The target is Ribonuclease 3, and the sequence shown may be only one domain of it.

Target: MDTQQMLEFENKIKYTFSDKEILFLAFMHSSFANEQKKGKHENNERLEFLGDAVLDMVVSEYMYRMYPQMPEGELTKLRASVVCEGSLAKLARQLEFGKYLFLGKGEETTGGRNRDSILADTFEAVIGAICIDGGMESVTKYILSFMEKEIQQTKDSFKMKDYKTHLQEVIQKTSRYPVKYVIVSETGPDHSKSFVAEVHHINKVLGKGAGKSKKEAEQAAAQNALKKMEE
Starting binder, an 87-residue minibinder: QPPKIKVELEYKILSKELGEDEDGEYVSVSTIAKVKVYEDGKLIKEKEGNVIFMASPSNNDSDYVKYILLFFDVNENPDYEYKIKRL

The two are predicted to dock like this:
């Protein structure tokens, strides 16, 4: 990462580092540090360690304040979904983190510059770097500038993942009659059953779905019905 | 002589979404699929549509095919000839 790349990255993330060496360190994968015979801790692993905790805390506080009616179990599931490797790797790609990575030859040759685990770890390491360089106010602003939308969209997706409840809520807006689920097929050996369910409303089939349990087949049927209603 | 059944399935995975319930993790798979069933070379069933199922995270394409065929009321049978194409 040269001076021009540092300025490009700082402009992209809307944060200017006081200590440019910590930004450089955040992009230093252990494979590169080992090849360059750097000191034992001259890589991004300790920054990742810090960034993991900071990210969890910022996201947790945001969700606590924004969703006061959400029970703890749901908060835990939501946080896990937005801070998972796949989510962080996606954000890192949007910001082109791979462009700035320092990788050893072996890691480079095996595609490490685009590997989800490396991109996600680096995203956390940059969080750690901003926290050290600029403090909690700066790092909170950074995290929420990229994650607030993701948190909200994921929460809305969870609402649709309890498809049976959501379908009943939608139907109740225009009808006093509940939906009814019917298992129309059950196949396979006792330890590996497969099910097909239909969801009905006033003798009309709204949707159909399959799954490894009756409950999951019914959820799939409800999801199918909701999707048909959007078309 | 029993009739010869051939099943042709084409499908495309539109999305996979990880979820969790009291029974553990599942993957909600949304597909667009088309099935054709022939009996002694004559087309006897042709269906298409959105097929949604909830599978195990460890399931693969062969398991997905099983759910899709079941959705279209095509029973699994070792004597059937299958032509499966993922788009």
């Amino acid at each position: 990462m040269d001076t021009q790349q540092m300025l490009e990255f700082e402009n992209k993330i809307k944060y200017t580092f006081s200590d440019k060496e910590i930004l450089f360190l955040a992009f230093m994968h252990s494979s590169f540090a080992n090849e360059q015979k750097k000191g034992k801790h001259e890589n991004n692993e300790r920054l990742e360690f810090l960034g993991d905790a900071v990210l969890d805390m910022v996201v947790s506080e945001y969700m606590y304040r924004m969703y006061p009616q959400m029970p703890e179990g749901e908060l835990t599931k939501l946080r896990a979904s937005v801070v998972c490797e796949g989510s962080l790797a996606k954000l890192a790609r949007q910001l082109e983190f791979g462009k700035y990575l320092f990788l050893g030859k072996g890691e480079e040759t095996t595609g490490g510059r685009n590997r989800d685990s490396i991109l996600a770890d680096t995203f956390e390491a940059v969080i750690g770097a901003i926290c050290i360089d600029g403090g909690m106010e700066s790092v909170t602003k950074y995290i929420l500038s990229f994650m607030e939308k993701e948190i909200q969209q994921t929460k809305d997706s969870f609402k649709m993942k309890d498809y049976k409840t959501h379908l009943q809520e939608v139907i109740q807006k225009t009808s006093r009659y509940p939906v009814k689920y019917v298992i129309v097929s059950e196949t396979g050996p006792d330890h590996s059953k497969s099910f097909v369910a239909e969801v009905h409303h006033i003798n009309k089939v709204l949707g159909k779905g399959a799954g490894k349990s009756k409950k999951e087949a019914e959820q799939a049927a409800a999801q199918n019905a909701l999707k048909k209603m959007e078309e | 002589q029993p009739p010869k059944i051939k099943v042709e399935l084409e499908y495309k995975i539109l999305s996979k979404e990880l979820g969790e319930d009291e029974d553990g993790e599942y993957v909600s798979v949304s597909t667009i699929a088309k099935v054709k069933v022939y009996e002694d070379g004559k087309l006897i069933k042709e269906k298409e549509g959105n097929v949604i199922f909830m599978a195990s995270p460890s399931n693969n394409d062969s398991d997905y095919v099983k759910y899709i065929l079941l959705f279209f009321d095509v029973n699994e049978n070792p004597d059937y000839e299958y032509k499966i194409k993922r788009l």

A structure prediction model supplies every structure and every binding outcome below; no assay has measured any of them.

The first change is Ile52Phe, made on the starting design, which serves as the first incumbent. Ile52 sits on strand 3 of the binder, trading backbone hydrogen bonds with the target's Ala210 and packing its side chain on the target's Ala220, Gln223 and Asn224. Applied to the incumbent, Ile52Phe is predicted to disfavor binding strongly, so Ile52 stays. The model no longer settles on a pose, so there are no new contacts to compare. Phenylalanine is bulkier than isoleucine, and perhaps this spot has no space for it.

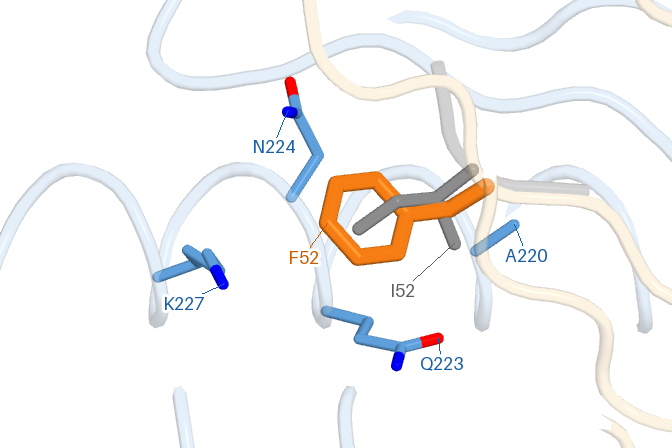
Close-up of Ile52Phe, with the old side chain in gray, the new one in orange and the target's Ala220, Gln223, Asn224 and Lys227 in blue. Here and below, any dashes link polar atoms that lie close in one sampled model; only those that persist from model to model count as bonds in the text.

Next comes Tyr67Asp. Tyr67 is on the binder's helix 1, where its ring lies against the target's Gly211. Relative to the incumbent, Tyr67Asp probably binds much worse in the model's view, and the incumbent is unchanged. Again the prediction gives no pose to trust. A likely reason is that aspartate, small and charged, can't replace the surface a tyrosine ring offers.

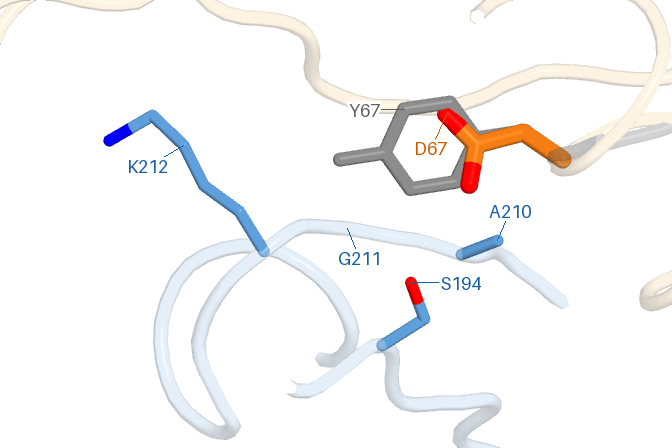
Close-up of Tyr67Asp, laid onto the earlier design's pose, with the target's Ser194, Ala210, Gly211 and Lys212.

The third design carries Glu22Arg. Glu22, in a binder loop, packs on the target's Lys215 and forms a salt bridge with it. The Glu22Arg variant is predicted to bind the target less tightly than the incumbent, and it is dropped. Its pose is too uncertain to read contacts from. The chemistry is suggestive, though: arginine brings a positive charge to a spot that faces a lysine, so attraction probably becomes repulsion.

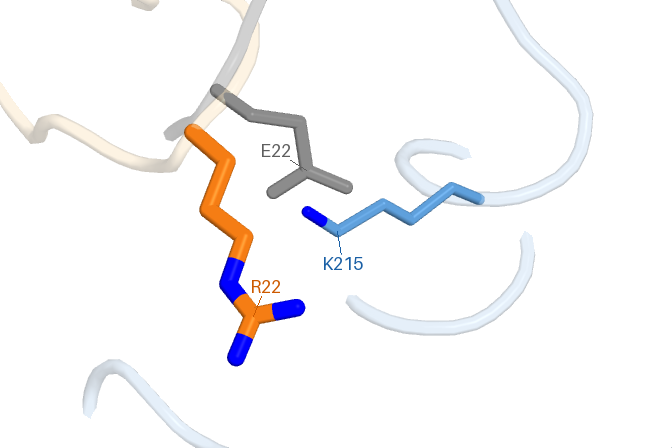
Close-up of Glu22Arg, laid onto the earlier design's pose, with the target's Lys215.

Now two changes together, Glu20Tyr/Asp23Glu. Glu20, on strand 1, has only marginal contact with the target's Lys77, and Asp23, in the loop, has about as little with the target's Ser213. The interaction made by the Glu20Tyr/Asp23Glu variant is predicted to gain strength over the incumbent, so both changes carry forward. Tyr20 still only grazes Lys77. Glu23 now hydrogen-bonds to Ser213, though it also lies near the like-charged Glu216 of the target. That new hydrogen bond may help, but the pair was never split.

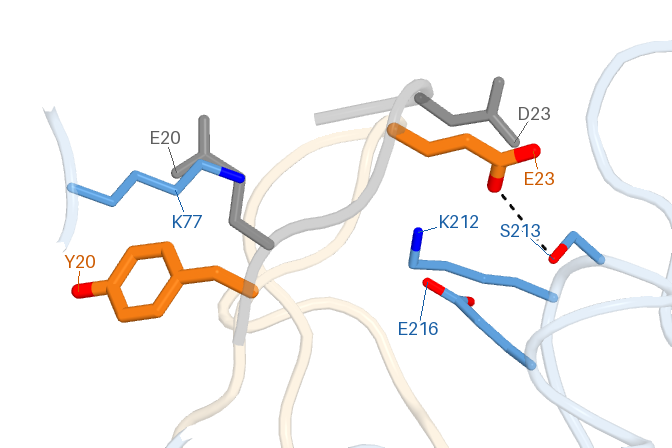
Close-up of Glu20Tyr/Asp23Glu, with the target's Lys77, Lys212, Ser213 and Glu216.

Asp73Trp follows. Asp73 is a binder loop residue in a salt bridge with the target's Lys208. Asp73Trp is likely, relative to the incumbent, to be highly detrimental to binding the target, according to the model, and Asp73 is kept. No reliable pose comes back. Tryptophan has no charge to offer Lys208 and is far larger than aspartate; either could be the trouble.

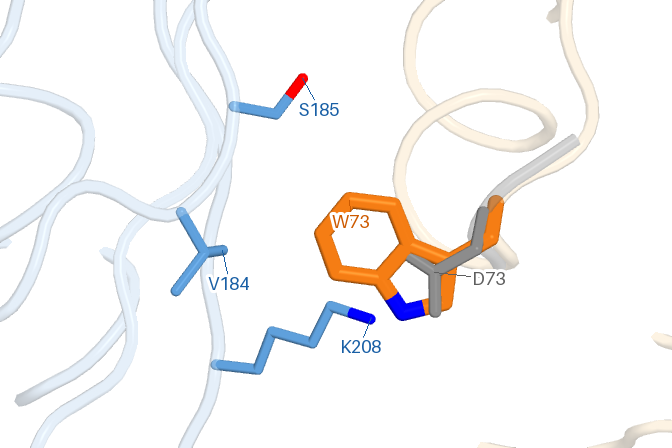
Close-up of Asp73Trp, with the target's Val184, Ser185 and Lys208.

Back on strand 3, the change is Met54His. Met54 packs on the target's Tyr163, Glu216, Gln219 and Ala220, while its backbone hydrogen-bonds with Ala210 and Lys212. Applied to the incumbent, Met54His is predicted to favor binding, and it carries forward. His54 keeps all of those contacts and adds hydrogen bonds to the target's Glu216 and Gln223. This is a single change, so the inference is fairly clean: a polar ring can pack here and also satisfy polar neighbors, which methionine does poorly.

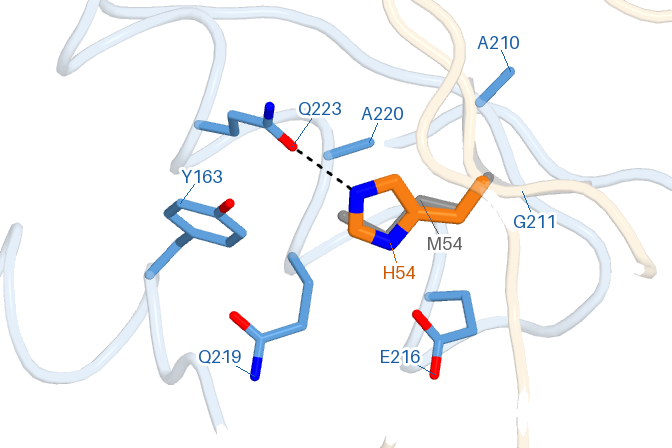
Close-up of Met54His, the old binder laid onto the new pose, with the target's Tyr163, Ala210, Gly211, Glu216, Gln219, Ala220 and Gln223.

Glu25Pro/Lys66Arg is the next pair. Glu25, on strand 2, only skims the target's Lys212, and Lys66, on helix 1, has no steady contact with the target. Relative to the incumbent, Glu25Pro/Lys66Arg probably binds better, by the model's estimate, and becomes the new incumbent. Pro25 touches Lys212 as lightly as before, while Arg66 gains a hydrogen bond to the target's Ser194. That bond is the visible candidate for the gain, but proline's share is unknown.

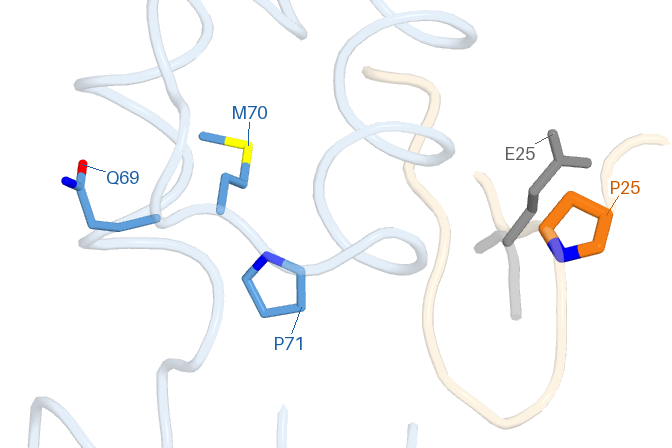
Close-up of Glu25Pro, with the target's Gln69, Met70 and Pro71.

Three changes come next: Glu23Asp/Asn50Pro/His54Tyr. Glu23 hydrogen-bonds to Ser213 and packs on Lys215, Asn50 on strand 3 has no steady target contact, and His54 has the packing and hydrogen bonds just described. This variant is predicted to bind the target far less tightly than the incumbent, so none of the three is kept. Asp23 loses the packing on Lys215. Pro50 gains a backbone hydrogen bond to the target's Asn224. Tyr54 keeps its bond to Gln223 but loses the one to Glu216 and the packing on Tyr163. Those losses may matter, though the bundle hides which change does the harm.

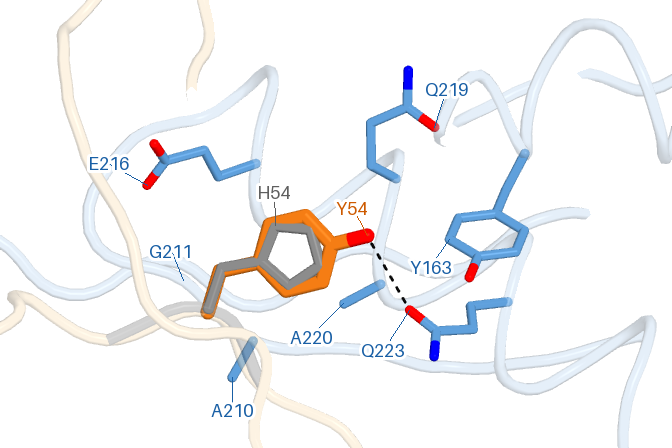
Close-up of His54Tyr, the old binder laid onto the new pose, with the target's Tyr163, Ala210, Gly211, Glu216, Gln219, Ala220 and Gln223.

Another triple: Tyr20Lys/Phe53Met/Leu70Phe. By now Tyr20 packs on Lys77, Phe53 on strand 3 packs on Ala210, and Leu70 on helix 1 packs on the target's Ser185, Thr187, Ser194, Phe195 and Val196. The interaction made by this variant is predicted to lose a great deal of strength against the incumbent, which stands. Lys20 shifts to the target's Phe158, Met53 still packs on Ala210, and Phe70 keeps Leu70's contacts and adds Glu186. With so much contact preserved, the contacts don't explain so large a drop.

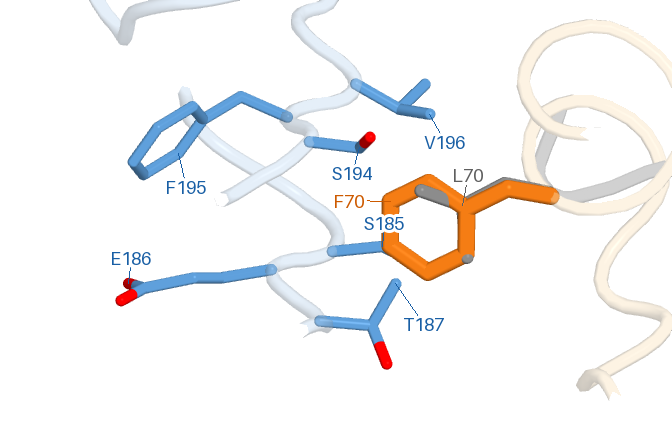
Close-up of Leu70Phe, the old binder laid onto the new pose, with the target's Ser185, Glu186, Thr187, Ser194, Phe195 and Val196.

Then Tyr26Arg/Phe53Trp/His54Leu, all on strands 2 and 3. Tyr26 packs on Glu216, Phe53 on Ala210, and His54 makes its usual packing and hydrogen bonds. The set is likely, relative to the incumbent, to be severely detrimental to binding the target, the model suggests, and it is discarded. No dependable pose emerges. Leucine can't make the side-chain hydrogen bonds of His54, which may contribute, but nothing here separates the three.

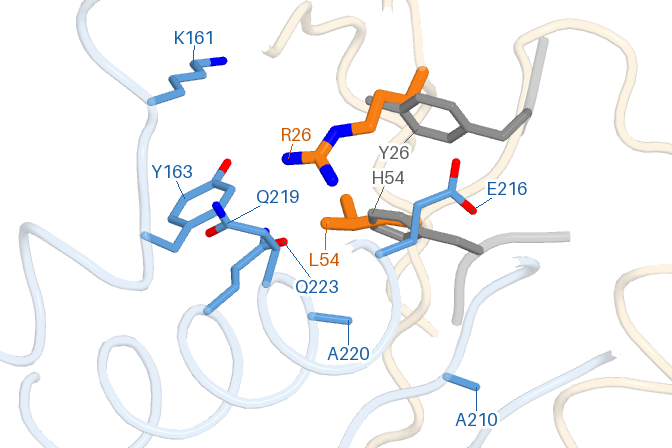
Close-up of Tyr26Arg/His54Leu, with the target's Lys161, Tyr163, Ala210, Glu216, Gln219, Ala220 and Gln223.

Leu18Lys/Asp21Ile moves to the other edge. Leu18, on strand 1, brushes the target's Lys161, and Asp21, in the loop, sits near Glu216 with the same charge. Applied to the incumbent, this pair is predicted to disfavor binding heavily, so both old residues stay. Lys18 just grazes Ser81, and Ile21 packs on Glu216. Elsewhere, Glu22 loses its packing on Lys215 and Tyr67 its hydrogen bond to the backbone of Lys212. Those losses may be part of the cost.

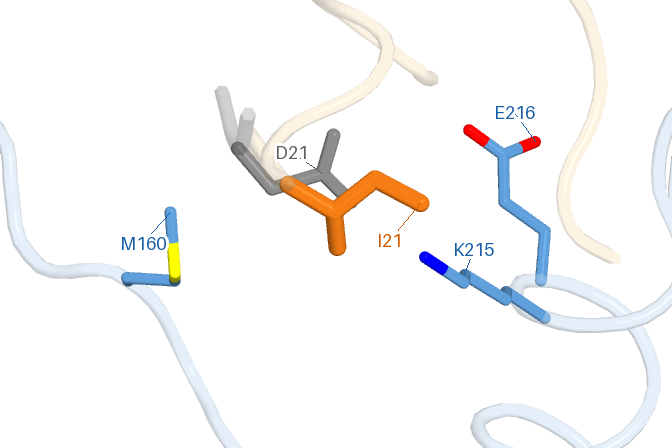
Close-up of Asp21Ile, the old binder laid onto the new pose, with the target's Met160, Lys215 and Glu216.

Next is Tyr26Phe/Phe71Leu. Tyr26 packs on Glu216; Phe71, on helix 1, packs on Lys208 and Gly209 and gives a backbone hydrogen bond to Lys208. Relative to the incumbent, Tyr26Phe/Phe71Leu probably binds worse, as modelled, and is not adopted. Both new residues keep the old contacts, and Leu71 even adds Ala210. The visible losses are next door: Tyr67 leaves Lys212, and Leu70 leaves Ser185 and Thr187. Perhaps the smaller Leu71 supports that helix less well, but this is tentative.

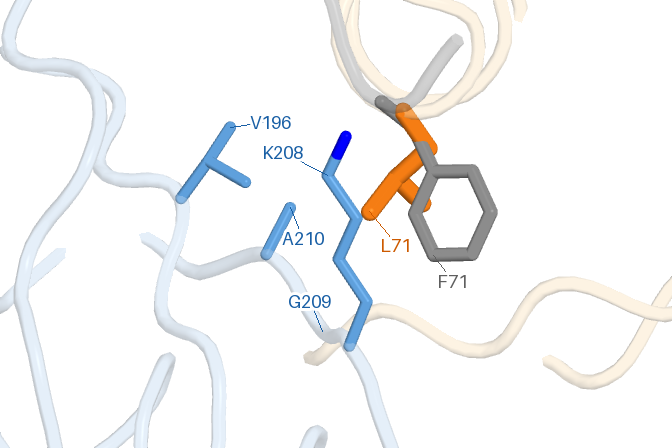
Close-up of Phe71Leu, with the target's Val196, Lys208, Gly209 and Ala210.

Phe53Ile/Asn59Glu/Asn75Lys is another triple. Phe53 packs on Ala210, Asn59 is a loop residue without steady target contact, and Asn75, also in a loop, barely reaches Thr187. This variant is predicted to bind the target more tightly than the incumbent, and all three changes carry forward. Oddly, Ile53 touches Ala210 less than Phe53 did, and neither Glu59 nor Lys75 has a steady target contact. Leu70 gains packing on Glu186, while Tyr67 loses its hydrogen bond to the backbone of Lys212. The contacts don't account for the gain.

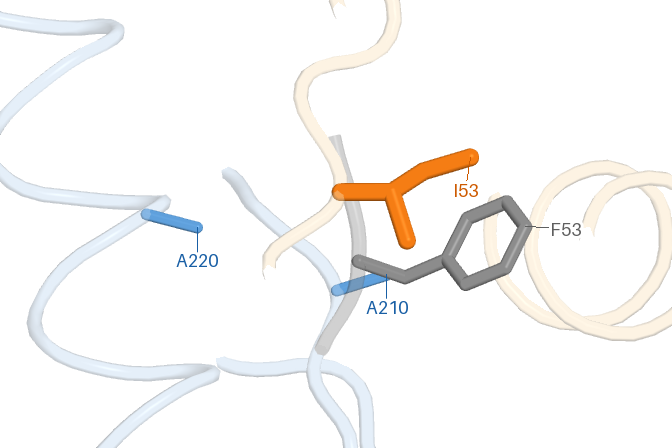
Close-up of Phe53Ile, with the target's Ala210 and Ala220.

The following design has Glu22Asp/Glu23Ala/Leu70Ile. Glu22 holds its salt bridge with Lys215, Glu23 bonds to Ser213 and packs on Lys215, and Leu70 packs on the target from Ser185 to Thr187 and from Ser194 to Val196. The interaction made by this variant is predicted to lose strength against the incumbent, which remains. Asp22 bridges both Lys77 and Lys215, but Ala23 touches nothing steadily and Ile70 drops Ser194 and Phe195. Alanine has no polar group to replace glutamate's, a plausible part of the loss.

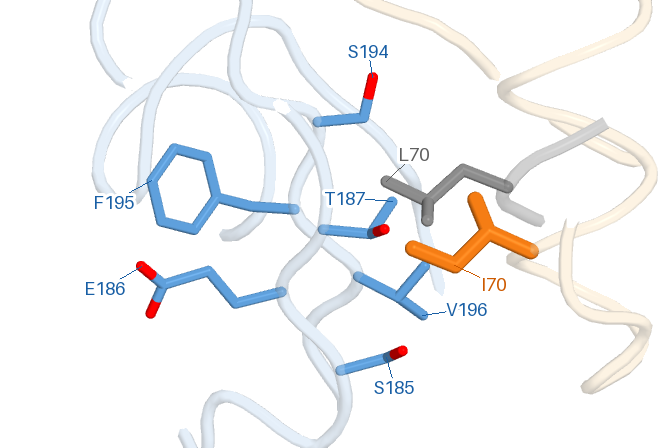
Close-up of Leu70Ile, with the target's Ser185, Glu186, Thr187, Ser194, Phe195 and Val196.

Tyr26Glu/Ser30Lys returns to strand 2. Tyr26 packs on Glu216, and Ser30 lightly touches the target's Lys227. The pair is likely, relative to the incumbent, to be detrimental to binding the target, again as a prediction, and is left out. Glu26 still packs on Glu216, but now with like charges close together, which probably costs something. Lys30 only skims Gln223.

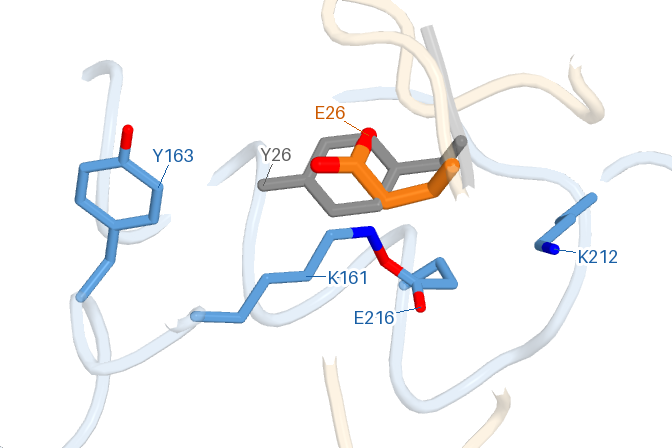
Close-up of Tyr26Glu, with the target's Lys161, Tyr163, Lys212 and Glu216.

Asp21Pro is tested alone. Asp21 still sits near the like-charged Glu216. Applied to the incumbent, Asp21Pro is predicted to disfavor binding, and Asp21 survives. Pro21 lightly touches Lys77 and Glu216, the binder's Glu17 gains a salt bridge with Lys161, and Pro25 gains a backbone hydrogen bond to Lys212. On paper that looks like an improvement, so the contacts leave the result unexplained.

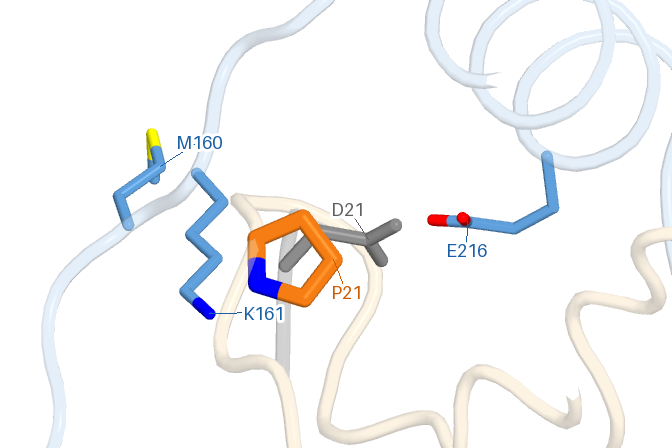
Close-up of Asp21Pro, with the target's Met160, Lys161 and Glu216.

Last, Tyr20Phe/Pro25Gly/Ile52Tyr. Tyr20 now packs on Lys77 and Phe158 and hydrogen-bonds to the backbone of Lys77; Pro25 skims Lys212; Ile52 keeps its original role. Relative to the incumbent, this triple probably binds worse, the model says, and goes no further. Phe20, without a hydroxyl, loses the hydrogen bond and barely touches Met70 and Phe158. Gly25 changes little, and Tyr52 swaps Ala220 for Lys227. The lost polar contact at position 20 is one plausible cause among three changes.

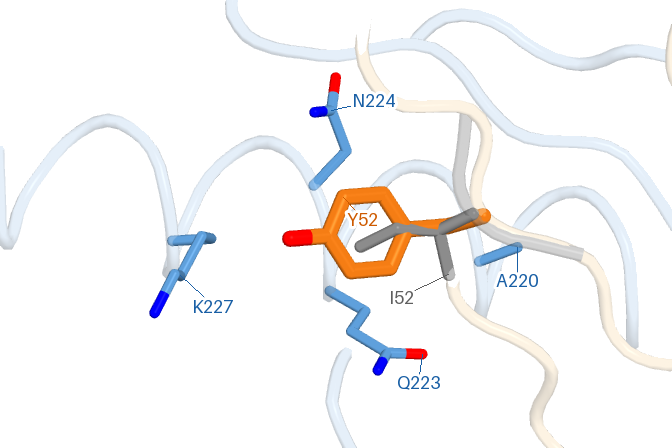
Close-up of Ile52Tyr, with the target's Ala220, Gln223, Asn224 and Lys227.

The overall best is therefore the Phe53Ile/Asn59Glu/Asn75Lys design, which also carries Glu20Tyr, Asp23Glu, Glu25Pro, Met54His and Lys66Arg. It is predicted to bind far better than the starting design.

Final binder: QPPKIKVELEYKILSKELGYDEEGPYVSVSTIAKVKVYEDGKLIKEKEGNVIIHASPSENDSDYVRYILLFFDVKENPDYEYKIKRL

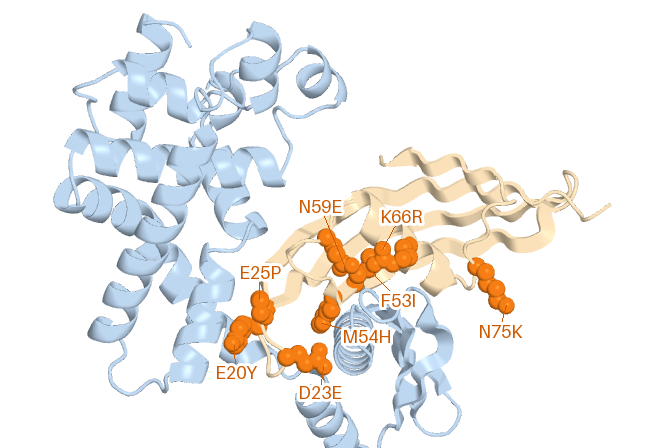
The whole final complex, with the target in pale blue, the binder in pale orange and the side chains that differ from the start as orange spheres.

So what does this target seem to want? The predictions favor a strand 3 that pairs with Ala210, with a mid-sized aliphatic at 52: phenylalanine alone fares far worse there, and tyrosine sits in a losing triple. At 54 they favor histidine, which packs and hydrogen-bonds at once. It beats methionine in a clean comparison, while tyrosine and leucine appear only in losing bundles.

On helix 1, keep the tyrosine at 67, since aspartate alone is heavily penalized. Leucine at 70 and phenylalanine at 71 look worth keeping too, though their replacements were only tried in company. Arginine at 66 is promising on the same terms.

The loop faces lysines, so acidic residues suit it. Glu22 opposite Lys215 is the clearest case, and arginine there is best avoided. Glu23 is supported less directly. Asp73 shouldn't become tryptophan, although its salt bridge with Lys208 is not among the final design's main contacts. Asp21 is a caution: it sits near Glu216, yet proline alone does worse, so removing a like charge isn't automatically a gain.

Tyrosine is the favored choice at 20 and 26, with doubt, because every alternative came with other changes. Near Glu216, avoid adding another acid at 26. The gain that came with Ile53, Glu59 and Lys75 has no visible contact behind it, so take it as a result, not a rule.